# Nanobody mutations against a bacterial DUF1330 domain-containing protein

Target sequence: MNGLLSMTETKKGYLIILFQSINNMEKFEAYRQLAAPVLENCGARFLTRGMPEKTYEHGQSERVVLLEFDSVAAAISLYESPAYQESLKALGDGAVRDVRIVAGY

Starting nanobody (numbered sequentially, not by an antibody scheme): QVQLVESGGGLVQPGGSLRLSCAASGSISSMYVMGWYRQAPGEQRESVASMFDDGSTYYADSVKGRFTISRDNAKNTVALQMNSLKPEDTAVYYCHAEDIPDGRLVSYWGQGTQVTVSS

A model of the two together, with the target as the first chain:
Amino acid sequence: MNGLLSMTETKKGYLIILFQSINNMEKFEAYRQLAAPVLENCGARFLTRGMPEKTYEHGQSERVVLLEFDSVAAAISLYESPAYQESLKALGDGAVRDVRIVAGY
Amino acid sequence: QVQLVESGGGLVQPGGSLRLSCAASGSISSMYVMGWYRQAPGEQRESVASMFDDGSTYYADSVKGRFTISRDNAKNTVALQMNSLKPEDTAVYYCHAEDIPDGRLVSYWGQGTQVTVSS
């Protein structure tokens, strides 16, 4: 039990944000102002944040953010936190994003 | 680590101009965004202008057409050219940057520089 639990516990959680469009820079800036302190204090590591170097198939030439958390639960907790949700209210329809949380190995 | 130092504030008559400058220590090219915020007495701090790493910019509606944000990569500076200044532009102006040392988001703020527009 202990050995197997050690091998399968504490997998990293990944929050993947694929921007499809930014429709309103004022709303995007408002989101950024509210989200930055939340992201700064949540324990996540930005593995990338930027524009694609290449796109294929249905890939968009829009920003990609990849955040690594200590667990899937931590990633979910960040997204569902009241502070982050307030930042999403500020974002409103200012951007369209495809947001996914997945486990690492 | 990034340290931000502002300069260029002062007293000016309505219709006048000022240029704010912000010098960053460290590599400015690693930053997602640099920009300017302002806070007037009794008001909340508000974003004035920002420049993102892809060259895109944001300006508050109240300053569009009057203020221009720019970056000098050779000098590691970001500047705010403020033209046609109005009394309502009176505030402390703060340089702000976001950097990601070791993958961790960190916000940096300058100490602020006072801009006063007085008739």
């Amino acid at each position: 039990m202990n050995g197997l639990l050690s091998m399968t516990e504490t997998k990293k959680g990944y929050l993947i944000i694929l921007f499809q469009s930014i429709n309103n820079m004022e709303k995007f800036e408002a989101y950024r102002q509210l989200a930055a302190p939340v992201l700064e204090n949540c324990g996540a590591r930005f593995l990338t944040r930027g524009m694609p170097e290449k796109t294929y198939e249905h890939g968009q030439s829009e920003r990609v953010v990849l955040l690594e958390f200590d667990s899937v639960a931590a990633a979910i907790s960040l997204y569902e936190s009241p502070a982050y949700q307030e930042s999403l209210k500020a974002l409103g329809d200012g951007a369209v994003r495809d947001v996914r949380i997945v486990a690492g190995y | 680590q990034v340290q931000l130092v502002e300069s260029g504030g002062g007293l000016v008559q309505p219709g006048g101009s000022l240029r704010l400058s912000c010098a960053a220590s460290g590599s400015i090219s690693s930053m997602y965004v640099m920009g300017w915020y302002r806070q007037a007495p009794g008001e909340q701090r508000e974003s004035v202008a920002s420049m993102f790493d892809d060259g895109s910019t944001y300006y508050a509606d109240s300053v569009k057409g009057r203020f221009t944000i720019s970056r000098d990569n050779a000098k590691n500076t970001v500047a705010l050219q403020m033209n046609s200044l109005k009394p309502e532009d009176t505030a402390v102006y703060y340089c702000h940057a976001e950097d990601i040392p070791d993958g961790r988001l960190v916000s940096y703020w300058g100490q602020g520089t006072q801009v006063t527009v007085s008739s």

All structures and binding effects here are computed estimates that only experiments could confirm.

## Variant 1

Q: The starting nanobody is the reference. Its Tyr32 (CDR1) rests against target Arg49, and its Tyr58 (CDR2) against target Met25, Glu26 and Glu29. Is p.Tyr32Lys with p.Tyr58Gln a predicted binding gain, a loss, or neutral?

A: A loss. Lys32 only grazes Arg49 and Gln58 keeps just Met25, although binder Tyr37 gains a hydrogen bond to target Glu29. Lost aromatic packing is a likely cause, but neither mutation is isolated.

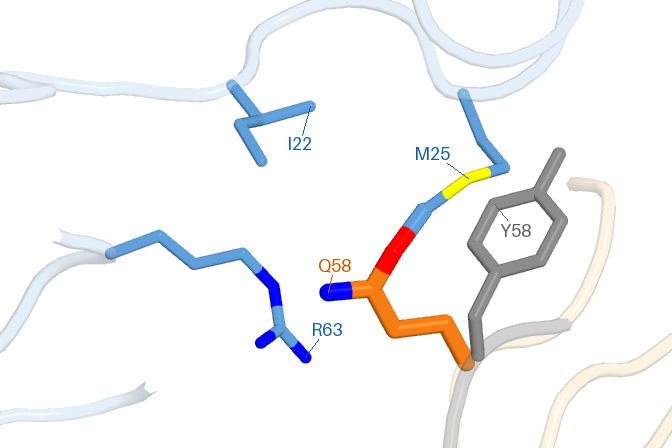
Overlay of p.Tyr58Gln near target Ile22, Met25 and Arg63, with the old side chain gray, the new one orange and target residues blue. Each close-up shows one of several predicted models, with close polar atoms joined by dashes; the description keeps to bonds found in a majority of the models.

## Variant 2

Q: Binder Asp99 (CDR3) makes no lasting target contact. Does p.Asp99Thr improve or worsen predicted binding?

A: It worsens it, and the contacts do not explain why. Thr99 also stays clear of the target, while binder Asp54 newly touches target Met51.

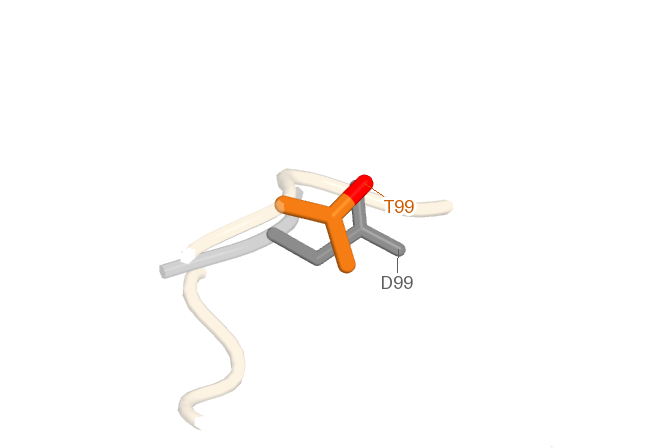
Close-up of p.Asp99Thr, with no target residue near enough to draw.

## Variant 3

Q: Binder Tyr58 covers helical target residues Met25, Glu26 and Glu29. Does p.Tyr58Asp make the modelled association less stable?

A: Yes, less stable. Asp58 keeps only the Met25 packing and brings a negative charge close to Glu29. Lost surface and repulsion probably both contribute.

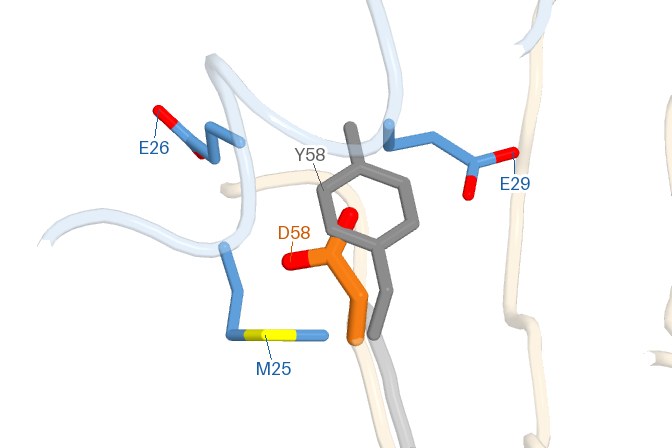
Close-up of p.Tyr58Asp with target Met25, Glu26 and Glu29.

## Variant 4

Q: Binder Val106 (CDR3) brushes target Glu40. In predicted binding, is p.Val106Thr an improvement or a regression?

A: Neither; it is on par, and the reference stays. The similarly shaped threonine touches Glu40 just as lightly, so its hydroxyl apparently adds little.

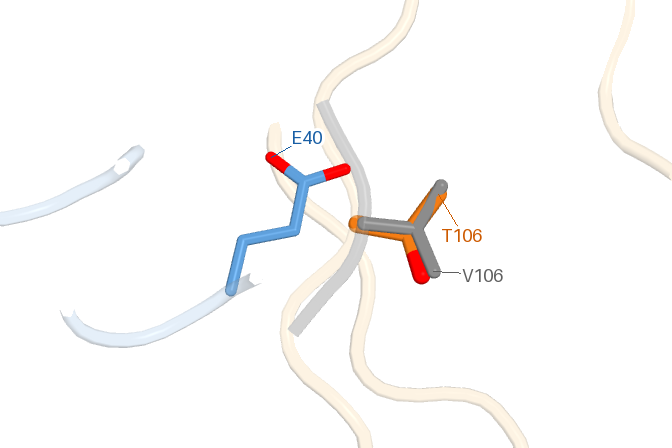
Close-up of p.Val106Thr with target Glu40.

## Variant 5

Q: Binder Ile28 (CDR1) has no persistent target contact. Put plainly, does p.Ile28Val help or harm predicted binding?

A: It helps, and this variant becomes the reference. Val28 is also off the interface, so direct contacts cannot account for the gain.

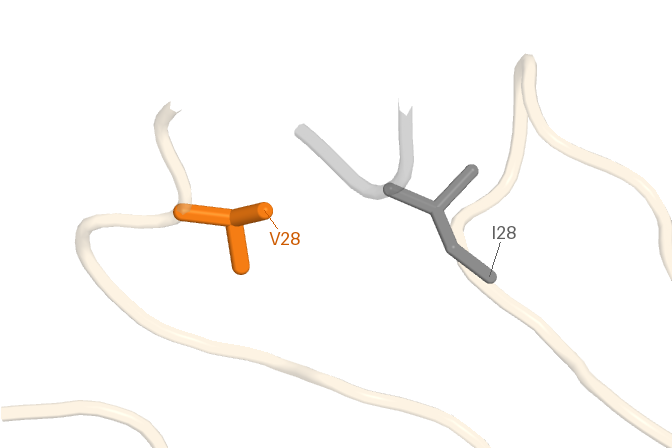
Overlay of p.Ile28Val, with no target residue close enough to show.

## Variant 6

Q: In CDR3, binder Glu98 forms salt bridges with target Arg32 and Arg49, and Gly103 hydrogen-bonds, backbone to backbone, with target Phe46. Label p.Glu98Thr with p.Gly103Leu a predicted gain, a loss, or neutral.

A: A large loss, with no reliable binding arrangement. Threonine cannot balance the arginines' charge, and leucine may restrict a backbone that needs glycine's flexibility. Either could be responsible.

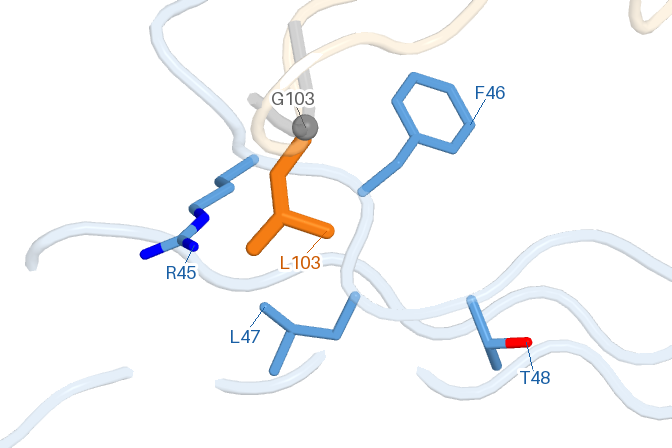
The p.Gly103Leu site, laid onto the reference pose, with target Arg45, Phe46, Leu47 and Thr48.

## Variant 7

Q: Binder Leu105 (CDR3) nestles against target Glu40 and Phe46, between a helix and a strand. Can you tell whether p.Leu105Ile improves or worsens predicted binding?

A: It worsens it greatly, and the nanobody can no longer be placed with confidence. Isoleucine is similarly hydrophobic but branches next to the backbone, which suggests that shape matters here.

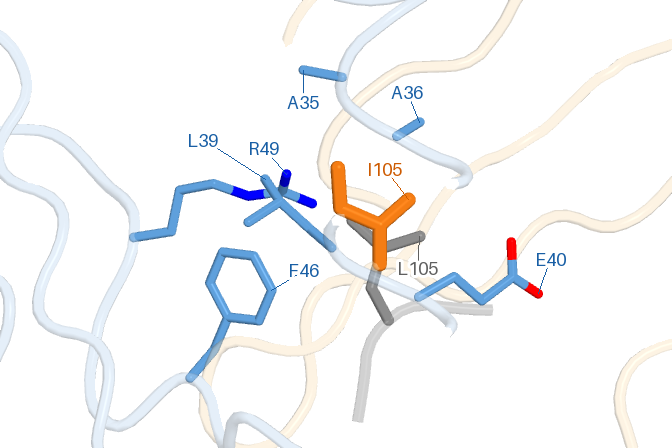
The p.Leu105Ile site, laid onto the reference pose, with target residues including Ala36, Leu39, Glu40 and Phe46.

## Variant 8

Q: Binder Asp53 (CDR2) forms a salt bridge with target Arg63, and Gly103 bonds to the backbone of target Phe46. Does p.Asp53Gly with p.Gly103Asp destabilize the modelled complex?

A: Yes, greatly, even though Asp103 keeps the backbone bond and adds packing and a salt bridge with target Arg45. Gly53 loses Arg63, as does binder Tyr32, which touches it in the reference. Disengaging Arg63 may be costly, but the mutations' effects cannot be separated.

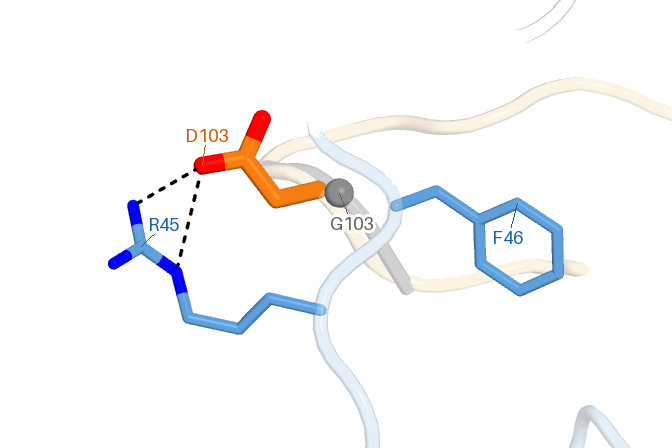
Close-up of p.Gly103Asp with target Arg45 and Phe46.

## Variant 9

Q: In the reference, which now carries Val28, binder Asp99 still lacks a regular target partner. For predicted binding, is p.Asp99Thr an advance or a regression?

A: A regression again. Thr99 finds no partner either, so any effect is presumably indirect, perhaps through the shape of CDR3.

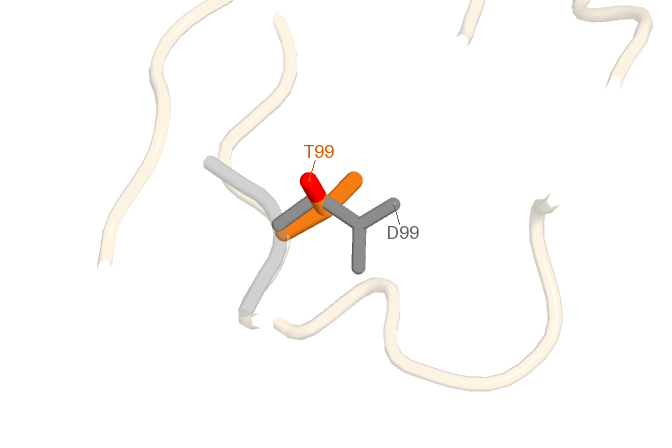
Close-up of p.Asp99Thr, with no target residue in drawing range.

## Variant 10

Q: Binder Tyr58 lies across target Met25, Glu26 and Glu29. Is p.Tyr58Asn expected to help or harm binding?

A: To harm it. Asn58 touches Met25 and hydrogen-bonds to Glu29, and binder Asp61 engages Glu26. However, binder Phe52 loses Met25, and binder Tyr32 and Asp53 lose target Arg63. A neutral replacement also fares worse, suggesting that the ring's broad surface matters.

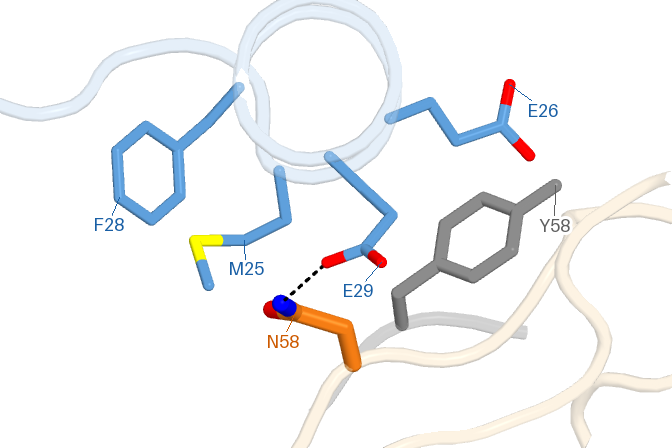
Close-up of p.Tyr58Asn with target Met25, Glu26, Phe28 and Glu29.

## Variant 11

Q: Binder Ser56 (CDR2) skims target Met25, while Leu105 sits against target Glu40 and Phe46. Is p.Ser56Gly with p.Leu105Met a predicted gain, a loss, or neutral?

A: Neutral, so neither is kept. Gly56 still skims Met25, and Met105 extends its contacts to target Ala36 and Leu39. Flexible, unbranched methionine seems to fit where isoleucine does not, although the two mutations could be offsetting each other.

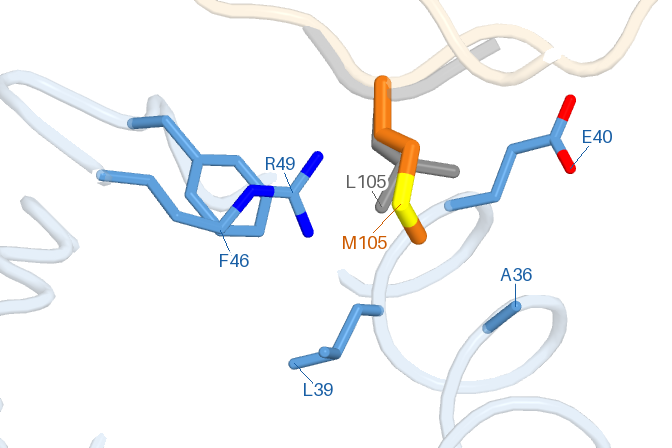
Close-up of p.Leu105Met with target Ala36, Leu39, Glu40, Phe46 and Arg49.

## Variant 12

Q: Neither Asp99 nor Pro101 in the binder's CDR3 holds on to the target. Does p.Asp99Thr with p.Pro101Val improve or worsen predicted binding?

A: It improves it, and both enter the reference. Neither new residue engages the target, but other contacts shift. Binder Tyr32 hydrogen-bonds to target Arg63, and binder Lys64 forms a salt bridge with target Glu26. Hydrogen bonds disappear from binder Ser50 to target Glu29, and from binder Arg104 to the target backbone at Gly43 and Ala44.

Removing proline may let the loop settle differently. Thr99 alone is unfavorable, but Val101 is never tested alone, so the gain belongs to the pair.

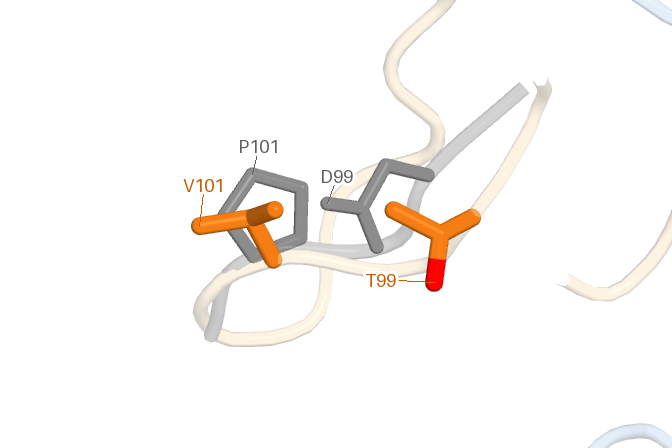
Close-up of p.Asp99Thr and p.Pro101Val, with no target residue near enough to appear.

## Variant 13

Q: Binder Tyr59 (CDR2) makes only glancing contact with target Glu26. Does p.Tyr59Glu make the modelled association less stable?

A: No, stability is about the same, and the reference stands. Glu59 is equally peripheral, probably too loosely engaged with Glu26 for repulsion to matter.

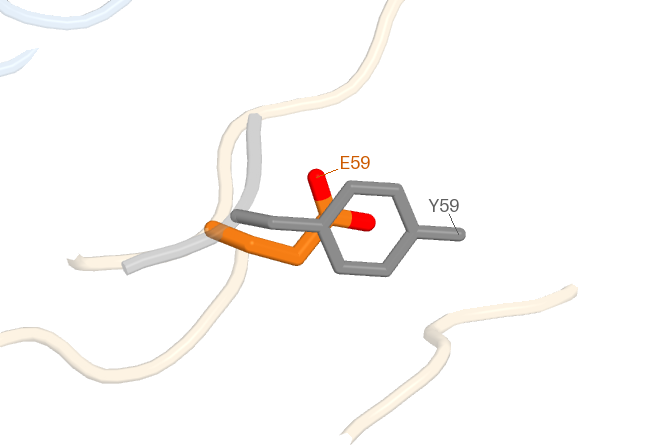
Close-up of p.Tyr59Glu, with no target residue close enough to draw.

## Variant 14

Q: Binder Tyr58 contacts target Met25, Glu26 and Glu29, and Gly103 pairs with the backbone of target Phe46. In predicted binding, is p.Tyr58Gly with p.Gly103Trp an improvement or a regression?

A: A regression. Trp103 keeps the backbone bond and leans on target Arg45 and Leu47, but Gly58 hardly reaches Met25. Among other shifts, the Lys64 salt bridge to target Glu26 disappears. Losing Tyr58 fits the earlier pattern, though tryptophan's share is unknown.

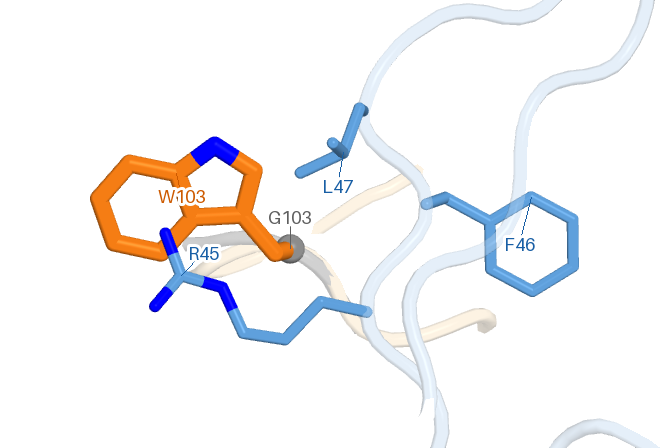
Close-up of p.Gly103Trp with target Arg45, Phe46 and Leu47.

## Variant 15

Q: Binder Gly103 bonds to the backbone of target Phe46, and Leu105 fits against target Ala36, Glu40 and Phe46. Plainly, does p.Gly103Arg with p.Leu105Glu help or harm predicted binding?

A: It harms it severely, leaving no dependable model of the complex. Glu105 would put a negative charge in a largely hydrophobic site beside Glu40, and Arg103 a positive one near target Arg45. Either or both could be to blame.

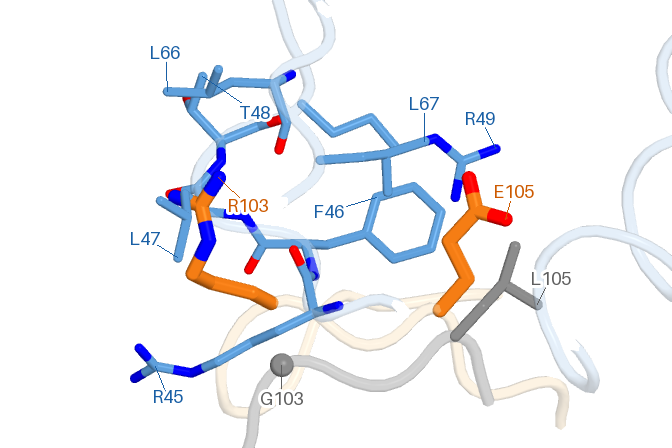
The p.Gly103Arg and p.Leu105Glu sites, laid onto the reference pose, with target residues including Arg45, Phe46 and Arg49.

## Variant 16

Q: Binder Asp53 forms a salt bridge with target Arg63, and Ser56 now hydrogen-bonds to that same loop residue. Label p.Asp53Glu with p.Ser56Arg a predicted gain, a loss, or neutral.

A: A gain, and both are kept. Glu53 preserves the salt bridge. Arg56 lies along target Ile22 and Met25 and forms a salt bridge with target Glu62. These additions plausibly outweigh its closeness to the positive Arg63, though neither mutation is tested alone.

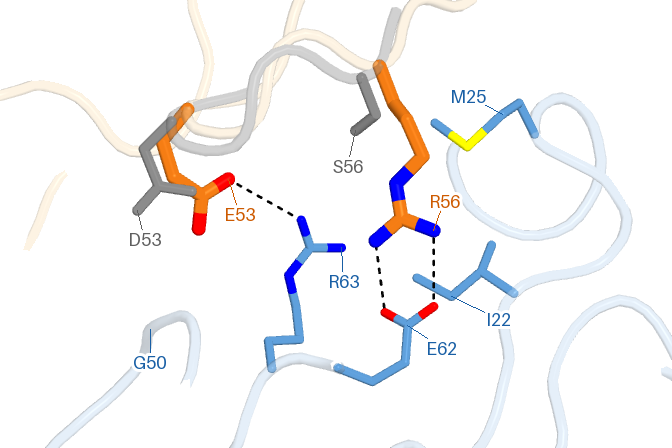
Close-up of p.Asp53Glu and p.Ser56Arg with target Ile22, Met25, Gly50, Glu62 and Arg63.

## The final design

Variant 16 is the best overall, carrying p.Ile28Val, p.Asp53Glu, p.Ser56Arg, p.Asp99Thr and p.Pro101Val. It is predicted to bind far better than the starting nanobody, with a confidently modelled interface.

Final sequence: QVQLVESGGGLVQPGGSLRLSCAASGSVSSMYVMGWYRQAPGEQRESVASMFEDGRTYYADSVKGRFTISRDNAKNTVALQMNSLKPEDTAVYYCHAETIVDGRLVSYWGQGTQVTVSS

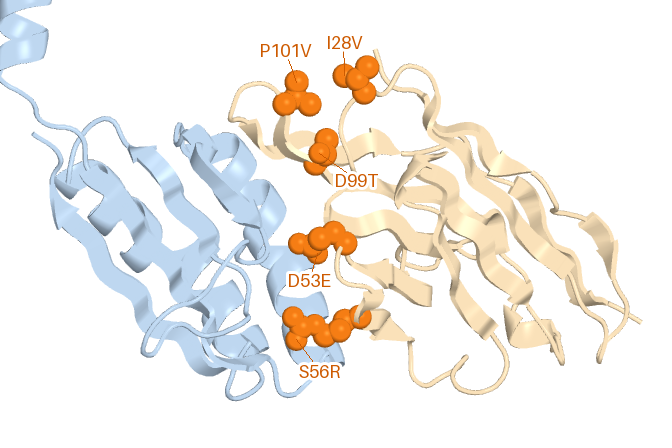
The whole final complex, with the target pale blue, the binder pale orange and side chains that differ from the start as orange spheres.

## What this target wants

Along the target's helical face, the predictions favor aromatic binder residues: Phe52 against Met25, Phe28 and Arg32, and Tyr58 against Glu26 and Glu29. Every variant replacing Tyr58 fares worse.

They also favor complementary charges. Binder Glu98 pairs with target Arg32 and Arg49, binder Glu53 and Asp54 with target Arg63, and binder Arg56 and Lys64 with target Glu62 and Glu26, respectively.

Around target Phe46, the favored CDR3 offers hydrophobic Ile100, the backbone of Gly103, and leucine, or perhaps methionine, at 105. Val28 and the Thr99–Val101 pair are favored without touching the target.

The predictions argue against smaller side chains at binder position 58, isoleucine at 105, and Thr99 alone. Removing the acid at 53 or 98, replacing Gly103 and putting a charge at 105 also look risky, though each is tested only in combination.